Biochemist: The target is a thioesterase from Alphaproteobacteria: MKLTDFPVHAYDKLRYGDTDRQGHINNAVFGTFLETGRCELLENGFGASWRKAGSSIVIVRQELDFIAEILWPGRVEIGTAVLKLGNSSIRLEQAVFQGETLVAKAETVLVHLGLDKRPAPLPDAARTVLIRLTRPCA

The starting binder is a nanobody: QVQLQESGGGLVQPGGSLRLSCAASGSISSIGDVGWYRQAPGKQREPVAISFSSGNLKYAEPVKGRFTISRDNAQNKVYLQMNSLKPEDTAVYYCWLIDGDDGPISWGQGTQVTVSS

A model of the two together, with the target as the first chain:
């Protein structure tokens, strides 16, 4: 698994204030890196048209595997791809790298909510874009 | 896991027709969204025709009126009828589908379509 296998890339600069007493980036901060990656995919995938429709997208589940420590200083790279696409849901796969080292993996489930705050079908235009934002098959 | 096999590609003269088929096998529960994307040399993969689980159909502008997507949910097959083919339609055509409501997106290996005299 390499960063270049992912269709969407993002990055974050590491902050000194996020280090723990052992000099490693605090595990709680890994969620913010995943958020940076998700936002990059949503901006490239949906663009502004979907958000103007008055609907919303929410996280309903996140599974995060801590693989290696992240060392300050430096930055992390985040790869994001669509893993599964349901009627109203998007399952993303994400990976966090420091250099060439895989430091974390995640799967995140997003749900599209209509104006009544219940799950609603993803718009066809959004589905068209999201389908191509997958990792290459093995 | 779902496996997709495309067939029906080949060499055809301008104005000709081809029918692409995509057979899904393996552990598939039902066909959700299905479609065809294509990739010409040096270009990004682009949508051609999509049959959404909603019942809506979408065609790329260059192929409207010439291409027809259809599906056979009972046999887990998807088709693309391509009429009035043009050299600009030359590409590798990829079938894809979503397994059920929240299943993974599966892609086929692709089939080459070449339109030239």
């Amino acid at each position: 698994m390499k960063l270049t296998d992912f269709p969407v890339h993002a990055y974050d600069k590491l902050r000194y204030g996020d280090t723990d007493r052992q000099g490693h980036i605090n595990n709680a901060v890994f969620g913010t890196f995943l958020e940076t990656g998700r936002c990059e995919l949503l901006e490239n995938g949906f663009g502004a048209s979907w958000r103007k429709a008055g609907s919303s997208i929410v996280i309903v589940r996140q599974e995060l595997d801590f693989i290696a420590e992240i060392l300050w200083p430096g930055r992390v790279e985040i790869g994001t791809a669509v893993l599964k696409l349901g009627n109203s849901s998007i399952r993303l796969e994400q990976a966090v790298f420091q250099g060439e080292t895989l430091v974390a993996k995640a799967e995140t489930v997003l749900v599209h909510l209509g104006l009544d705050k219940r799950p609603a079908p993803l718009p066809d235009a959004a589905r068209t874009v999201l389908i191509r934002l997958t990792r290459p098959c093995a | 896991q779902v496996q997709l096999q495309e067939s029906g590609g080949g060499l055809v003269q301008p104005g000709g027709s081809l029918r692409l088929s995509c057979a899904a096998s393996g552990s598939i529960s039902s066909i959700g969204d299905v479609g065809w994307y294509r990739q010409a040399p040096g270009k990004q993969r682009e949508p051609v025709a999509i049959s959404f689980s909603s019942g809506n159909l979408k065609y790329a502008e260059p192929v409207k009126g010439r291409f027809t997507i259809s599906r056979d949910n009972a046999q887990n097959k998807v088709y693309l009828q391509m009429n009035s083919l043009k050299p600009e339609d030359t590409a590798v055509y990829y079938c894809w589908l979503i397994d059920g409501d929240d299943g993974p997106i599966s892609w086929g290996q692709g089939t080459q379509v070449t339109v030239s005299s």

Where is the site?

Structural biologist: It spans the target's helical residues Asp124, Arg127, Thr128, Ile131 and Arg132, a strand from Val82 to Leu85, and loop residue Thr134. Numbering is sequential along each chain, with no antibody scheme. All structures and outcomes here are computed, not measured.

Biochemist: The first design edits the binder with Ile50Ser and Phe52Tyr in CDR2 and Ile98Val in CDR3. What happens?

Structural biologist: The starting binder, our baseline, has no reliable pose, so its contacts are unknown. This design ranks worse, and with its pose equally uncertain, no contacts explain why.

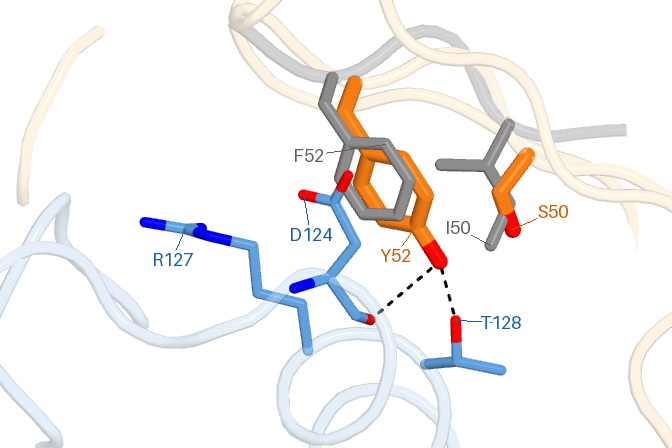
Phe52Tyr and Ile50Ser, with old side chains gray, new ones orange, and target Asp124, Arg127 and Thr128 blue. Dashes in these pictures mark polar contacts in a single prediction; only those that persist from model to model count as bonds in the text.

Biochemist: What about Gly103Asn in CDR3?

Structural biologist: The glycine has no assignable partners, and the ranking stays about level. Asn103 rests against target Lys84 and hydrogen-bonds to target Ser89, apparently without net benefit, so the edit is dropped.

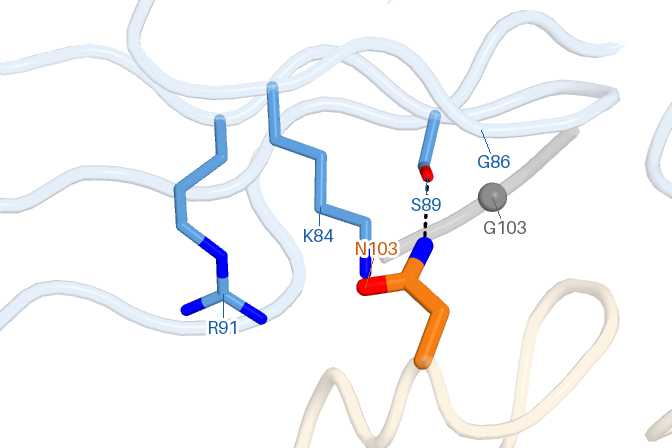
Gly103Asn near target Lys84, Gly86, Ser89 and Arg91, with the old binder laid onto the new pose.

Biochemist: And Asp33His, Lys58Glu and Trp96Phe, one in each CDR?

Structural biologist: The old contacts are again unknown. Predicted affinity increases greatly, and this becomes the baseline. His33 now lies against target Arg127 and Phe96 against target Ile131, while Glu58 grazes target Asp124 and Thr128. The smaller phenyl ring may fit the helix better, and histidine can stack on arginine, but no single edit can take the credit.

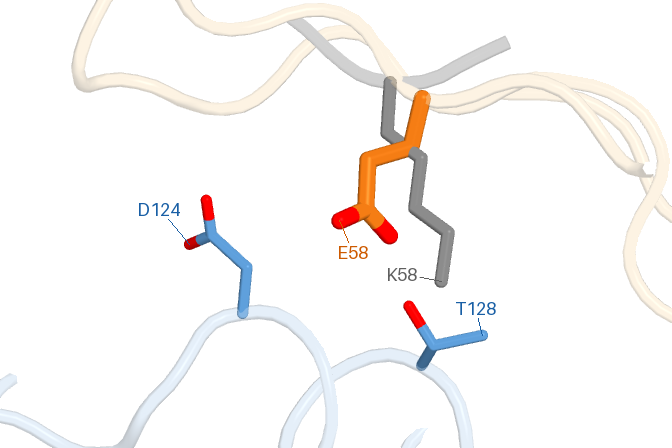
Lys58Glu beside target Asp124 and Thr128.

Biochemist: How does Ile50His fare on that baseline?

Structural biologist: Ile50 sits against target Thr128. With histidine, computed binding goes down sharply and the binder can no longer be placed reliably. A branched aliphatic side chain probably suits the threonine's methyl group better than a polar ring does.

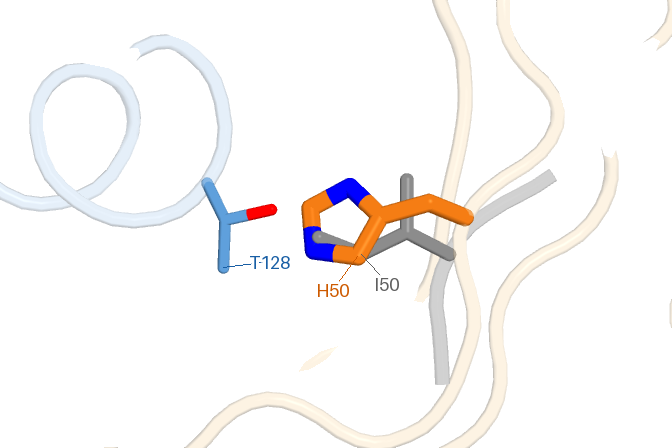
Ile50His beside target Thr128.

Biochemist: What of Phe96Glu, Asp101Tyr and Ile105Met, all in CDR3?

Structural biologist: Phe96 meets target Ile131, Asp101 brushes target Leu85, Gly86 and Asn87, and Ile105 nestles among target Leu85, Ile131 and Thr134. The design ranks far worse and lacks a dependable pose. A carboxylate beside hydrophobic Ile131 could be costly, though the other edits may contribute.

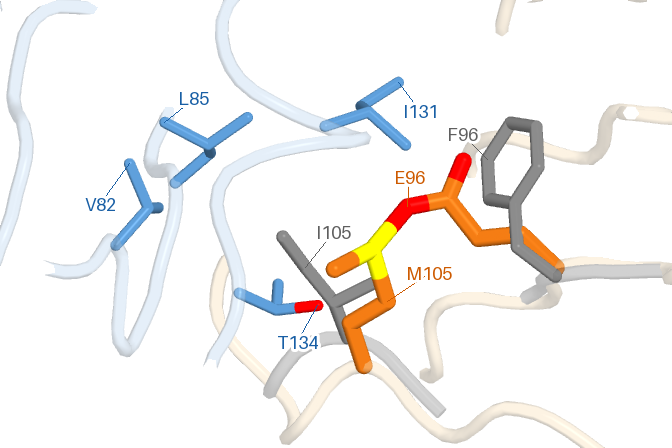
Ile105Met and Phe96Glu laid onto the baseline pose, near target Val82, Leu85, Ile131 and Thr134.

Biochemist: And Ile105Leu alone?

Structural biologist: This replaces the isoleucine touching target Leu85, Ile131 and Thr134 with its isomer. It is computed to be strongly unfavorable, and the pose becomes uncertain. Size and hydrophobicity hardly change, so the position of the branch seems to matter.

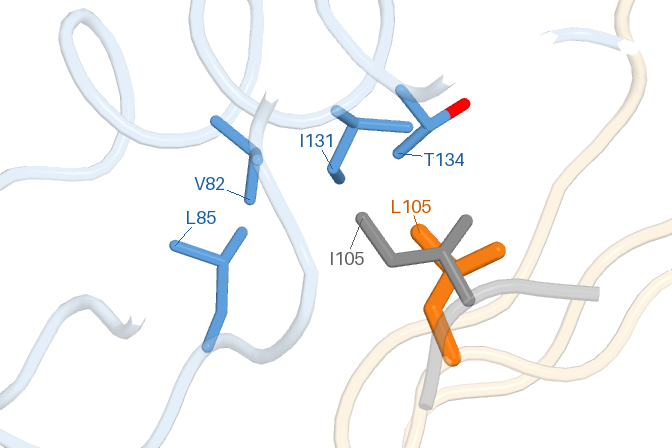
Ile105Leu among target Val82, Leu85, Ile131 and Thr134.

Biochemist: What does Ile105Arg do?

Structural biologist: It puts a long, charged side chain where isoleucine meets that same patch. Predicted affinity decreases steeply, with no trustworthy contacts to inspect. A largely nonpolar surface presumably offers little compensation for stripping water from a charge.

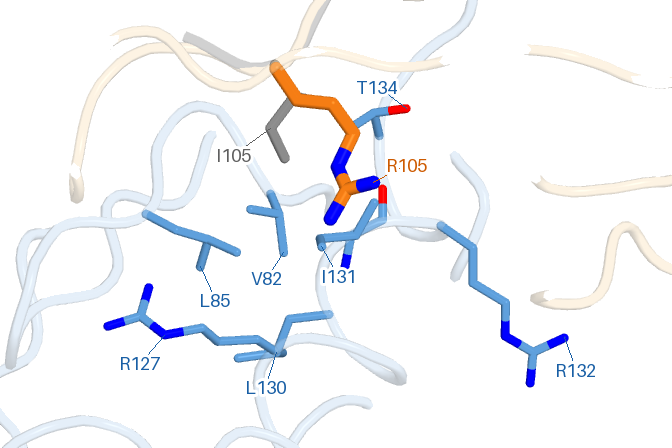
Ile105Arg laid onto the baseline pose, with target residues including Leu85, Ile131 and Thr134.

Biochemist: How about Asp102Trp in CDR3?

Structural biologist: Asp102 only skims target Lys84, Leu85 and Gly86. The edit is predicted to diminish binding greatly, leaving the placement unresolved. Such light contacts don't explain that, although the aspartate might support the loop's shape or attract the lysine.

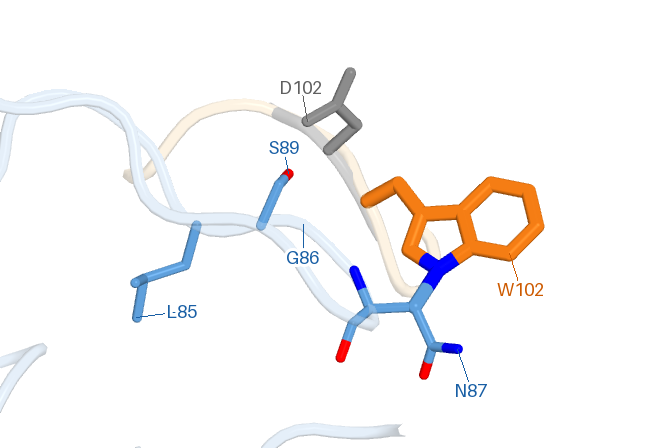
Asp102Trp near target Leu85, Gly86, Asn87 and Ser89.

Biochemist: Suppose Ile50Asn, Ser54Tyr and Asp101Leu come together?

Structural biologist: Ile50 contacts target Thr128, Ser54 in CDR2 just reaches target Asp124, and Asp101 skirts target Leu85 through Asn87. Computed binding goes far down, and no clear pose emerges. Losing the nonpolar contact at 50 would fit the Ile50His result, but these edits aren't separated.

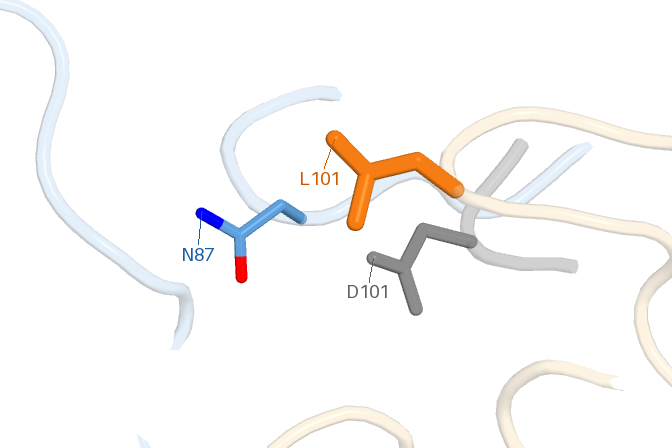
Asp101Leu beside target Asn87.

Biochemist: And Phe52Arg?

Structural biologist: Phe52 lies across target Asp124 and Arg127. This design ranks much worse, without a settled pose. Arginine could in principle pair with the aspartate, but it removes the aromatic face and may repel the target's arginine.

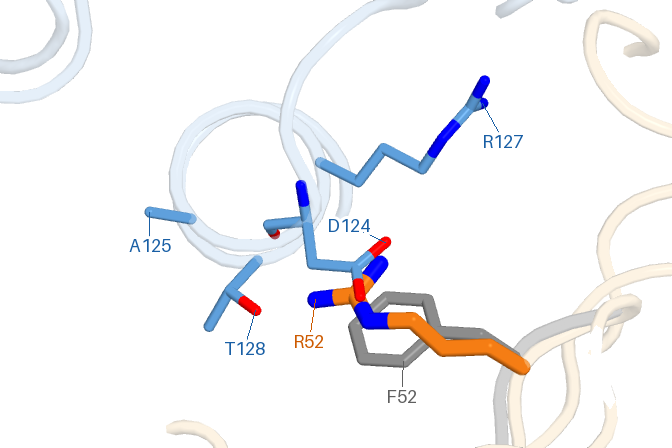
Phe52Arg laid onto the baseline pose, near target Asp124, Ala125, Arg127 and Thr128.

Biochemist: What happens with Ile105Gly?

Structural biologist: The side chain spanning target Leu85, Ile131 and Thr134 disappears. Predicted affinity decreases markedly, and the pose is unreliable. Glycine probably leaves a gap and loosens the loop. Together with leucine and arginine, it suggests a need for isoleucine's particular shape.

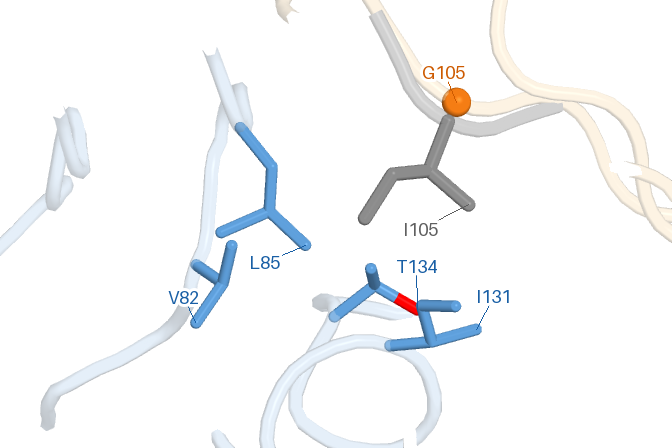
Ile105Gly laid onto the baseline pose, near target Val82, Leu85, Ile131 and Thr134.

Biochemist: What about His33Tyr in CDR1?

Structural biologist: His33 leans on target Arg127. Tyrosine is computed to be highly unfavorable and gives no convincing placement. A ring alone seems insufficient, so histidine's compactness or its ring nitrogens may matter.

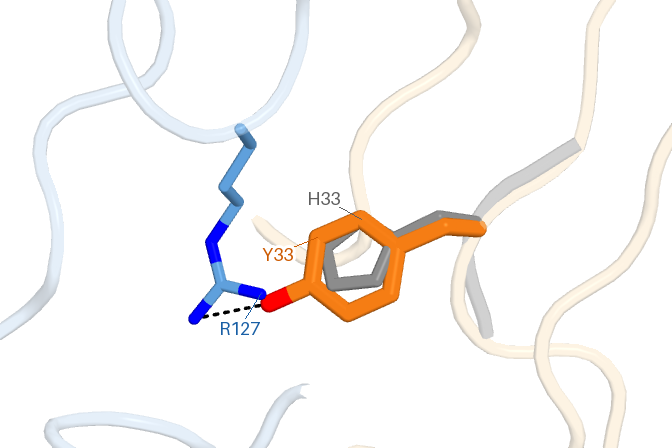
His33Tyr beside target Arg127.

Biochemist: How do Phe52His, Asn56Asp and Glu58His do in CDR2?

Structural biologist: Phe52 covers target Asp124 and Arg127, Asn56 hydrogen-bonds to that aspartate, and Glu58 lightly touches it and target Thr128. The combination ranks far worse, and its contacts can't be assigned. Asp56 would replace a hydrogen-bond donor with a negative charge facing another, which is one possible cause.

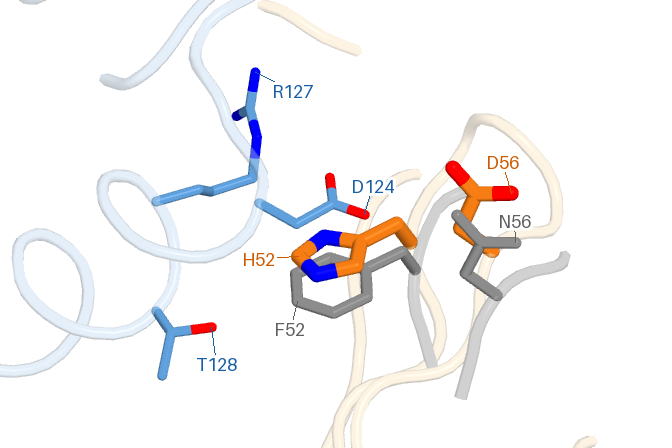
Phe52His and Asn56Asp near target Asp124, Arg127 and Thr128.

Biochemist: And His33Gln, Phe96Trp and Asp102Leu?

Structural biologist: His33 meets target Arg127, Phe96 meets target Ile131, and Asp102 grazes target Lys84 through Gly86. These edits are predicted to diminish binding severely, with the pose left in doubt. Restoring tryptophan may crowd the helix, but positions 33 and 102 are each sensitive to a single edit too.

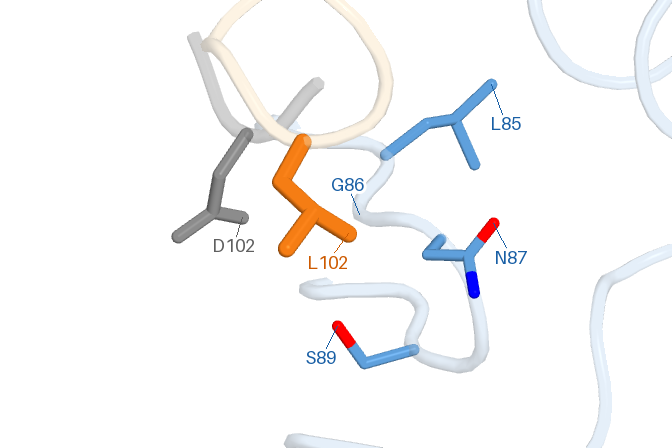
Asp102Leu near target Leu85, Gly86, Asn87 and Ser89.

Biochemist: What comes of Ile50Tyr, Phe52Trp and Asp101Gln?

Structural biologist: Ile50 and Phe52 together cover target Asp124, Arg127 and Thr128, while Asp101 brushes target Leu85 through Asn87. Computed binding goes down a long way, and no firm pose remains. Two enlarged neighbors may not fit against the helix, though Gln101 could also play a part.

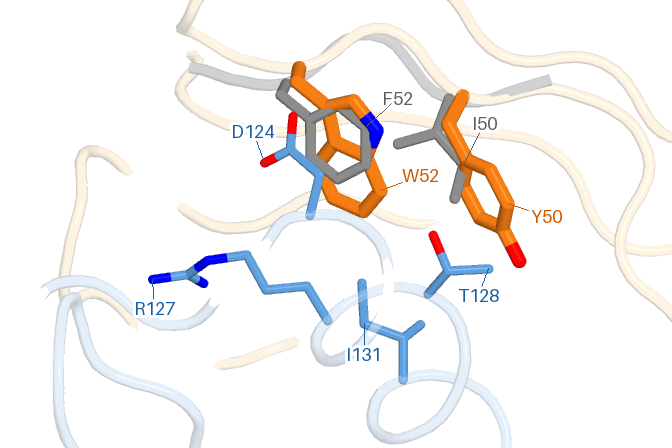
Phe52Trp and Ile50Tyr near target Asp124, Arg127, Thr128 and Ile131.

Biochemist: How about Pro104Thr in CDR3?

Structural biologist: Pro104 rests on target Lys84. The edit is predicted to boost binding greatly and joins the baseline. Thr104 itself hardly contacts the lysine, and binder Ile105 loses its packing with target Ile131, but binder Gly103 gains a backbone-to-backbone hydrogen bond with target Leu85. Removing proline's constraint probably lets the loop align with the target strand.

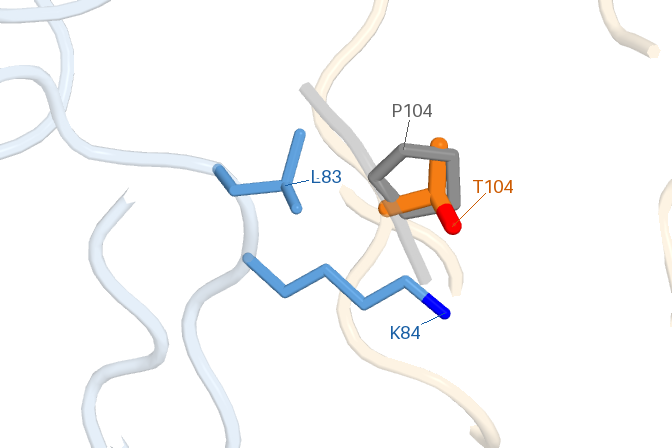
Pro104Thr beside target Leu83 and Lys84.

Biochemist: And Ile50Ser on this baseline?

Structural biologist: Ile50 still sits against target Thr128. The design ranks much worse. Ser50 makes no consistent target contact, and binder His33 loses a hydrogen bond to target Arg127. Isoleucine may both fill space and steady neighboring contacts, which fits the poorer rankings of designs with histidine, asparagine or tyrosine there.

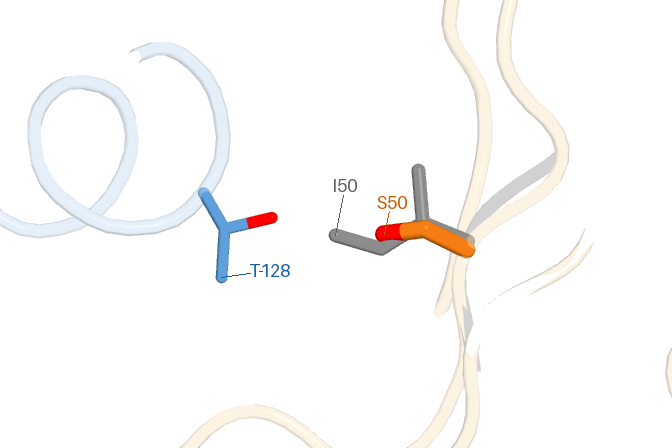
Ile50Ser beside target Thr128.

Biochemist: Which design ranks best overall?

Structural biologist: The one carrying Asp33His, Lys58Glu, Trp96Phe and Pro104Thr: QVQLQESGGGLVQPGGSLRLSCAASGSISSIGHVGWYRQAPGKQREPVAISFSSGNLEYAEPVKGRFTISRDNAQNKVYLQMNSLKPEDTAVYYCFLIDGDDGTISWGQGTQVTVSS

It ranks far better than the start, and its interface is predicted with confidence.

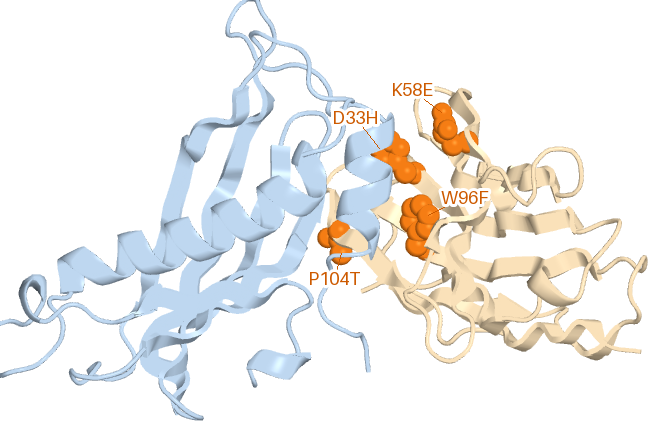
The final complex, with the target pale blue, the binder pale orange, and side chains that differ from the start as orange spheres.

Biochemist: So what does this target want from a binder?

Structural biologist: Along the helix, the predictions favor closely fitted side chains: a compact histidine at 33 to pack and hydrogen-bond with target Arg127, isoleucine at 50 against target Thr128, phenylalanine at 52 over target Asp124 and Arg127, and a neutral amide at 56 bonding to that aspartate.

Target Ile131 is surrounded by the binder's aromatic and aliphatic Tyr37, Phe96, Ile98 and Trp107. The framework contributes further, although no edit tests it. Pro47 meets target Thr128, Tyr37 hydrogen-bonds to that threonine's backbone, the Arg45 backbone bonds to target Arg132, and Trp107 bonds to target Thr134.

At the strand, the predictions favor a CDR3 whose Gly103 backbone pairs with target Leu85, with threonine rather than proline at 104 and a beta-branched isoleucine at 105 against target Leu85 and Thr134. They disfavor polar replacements at 50, arginine at 52, tyrosine at 33, tryptophan in place of Asp102, and even an edit as conservative as leucine at 105.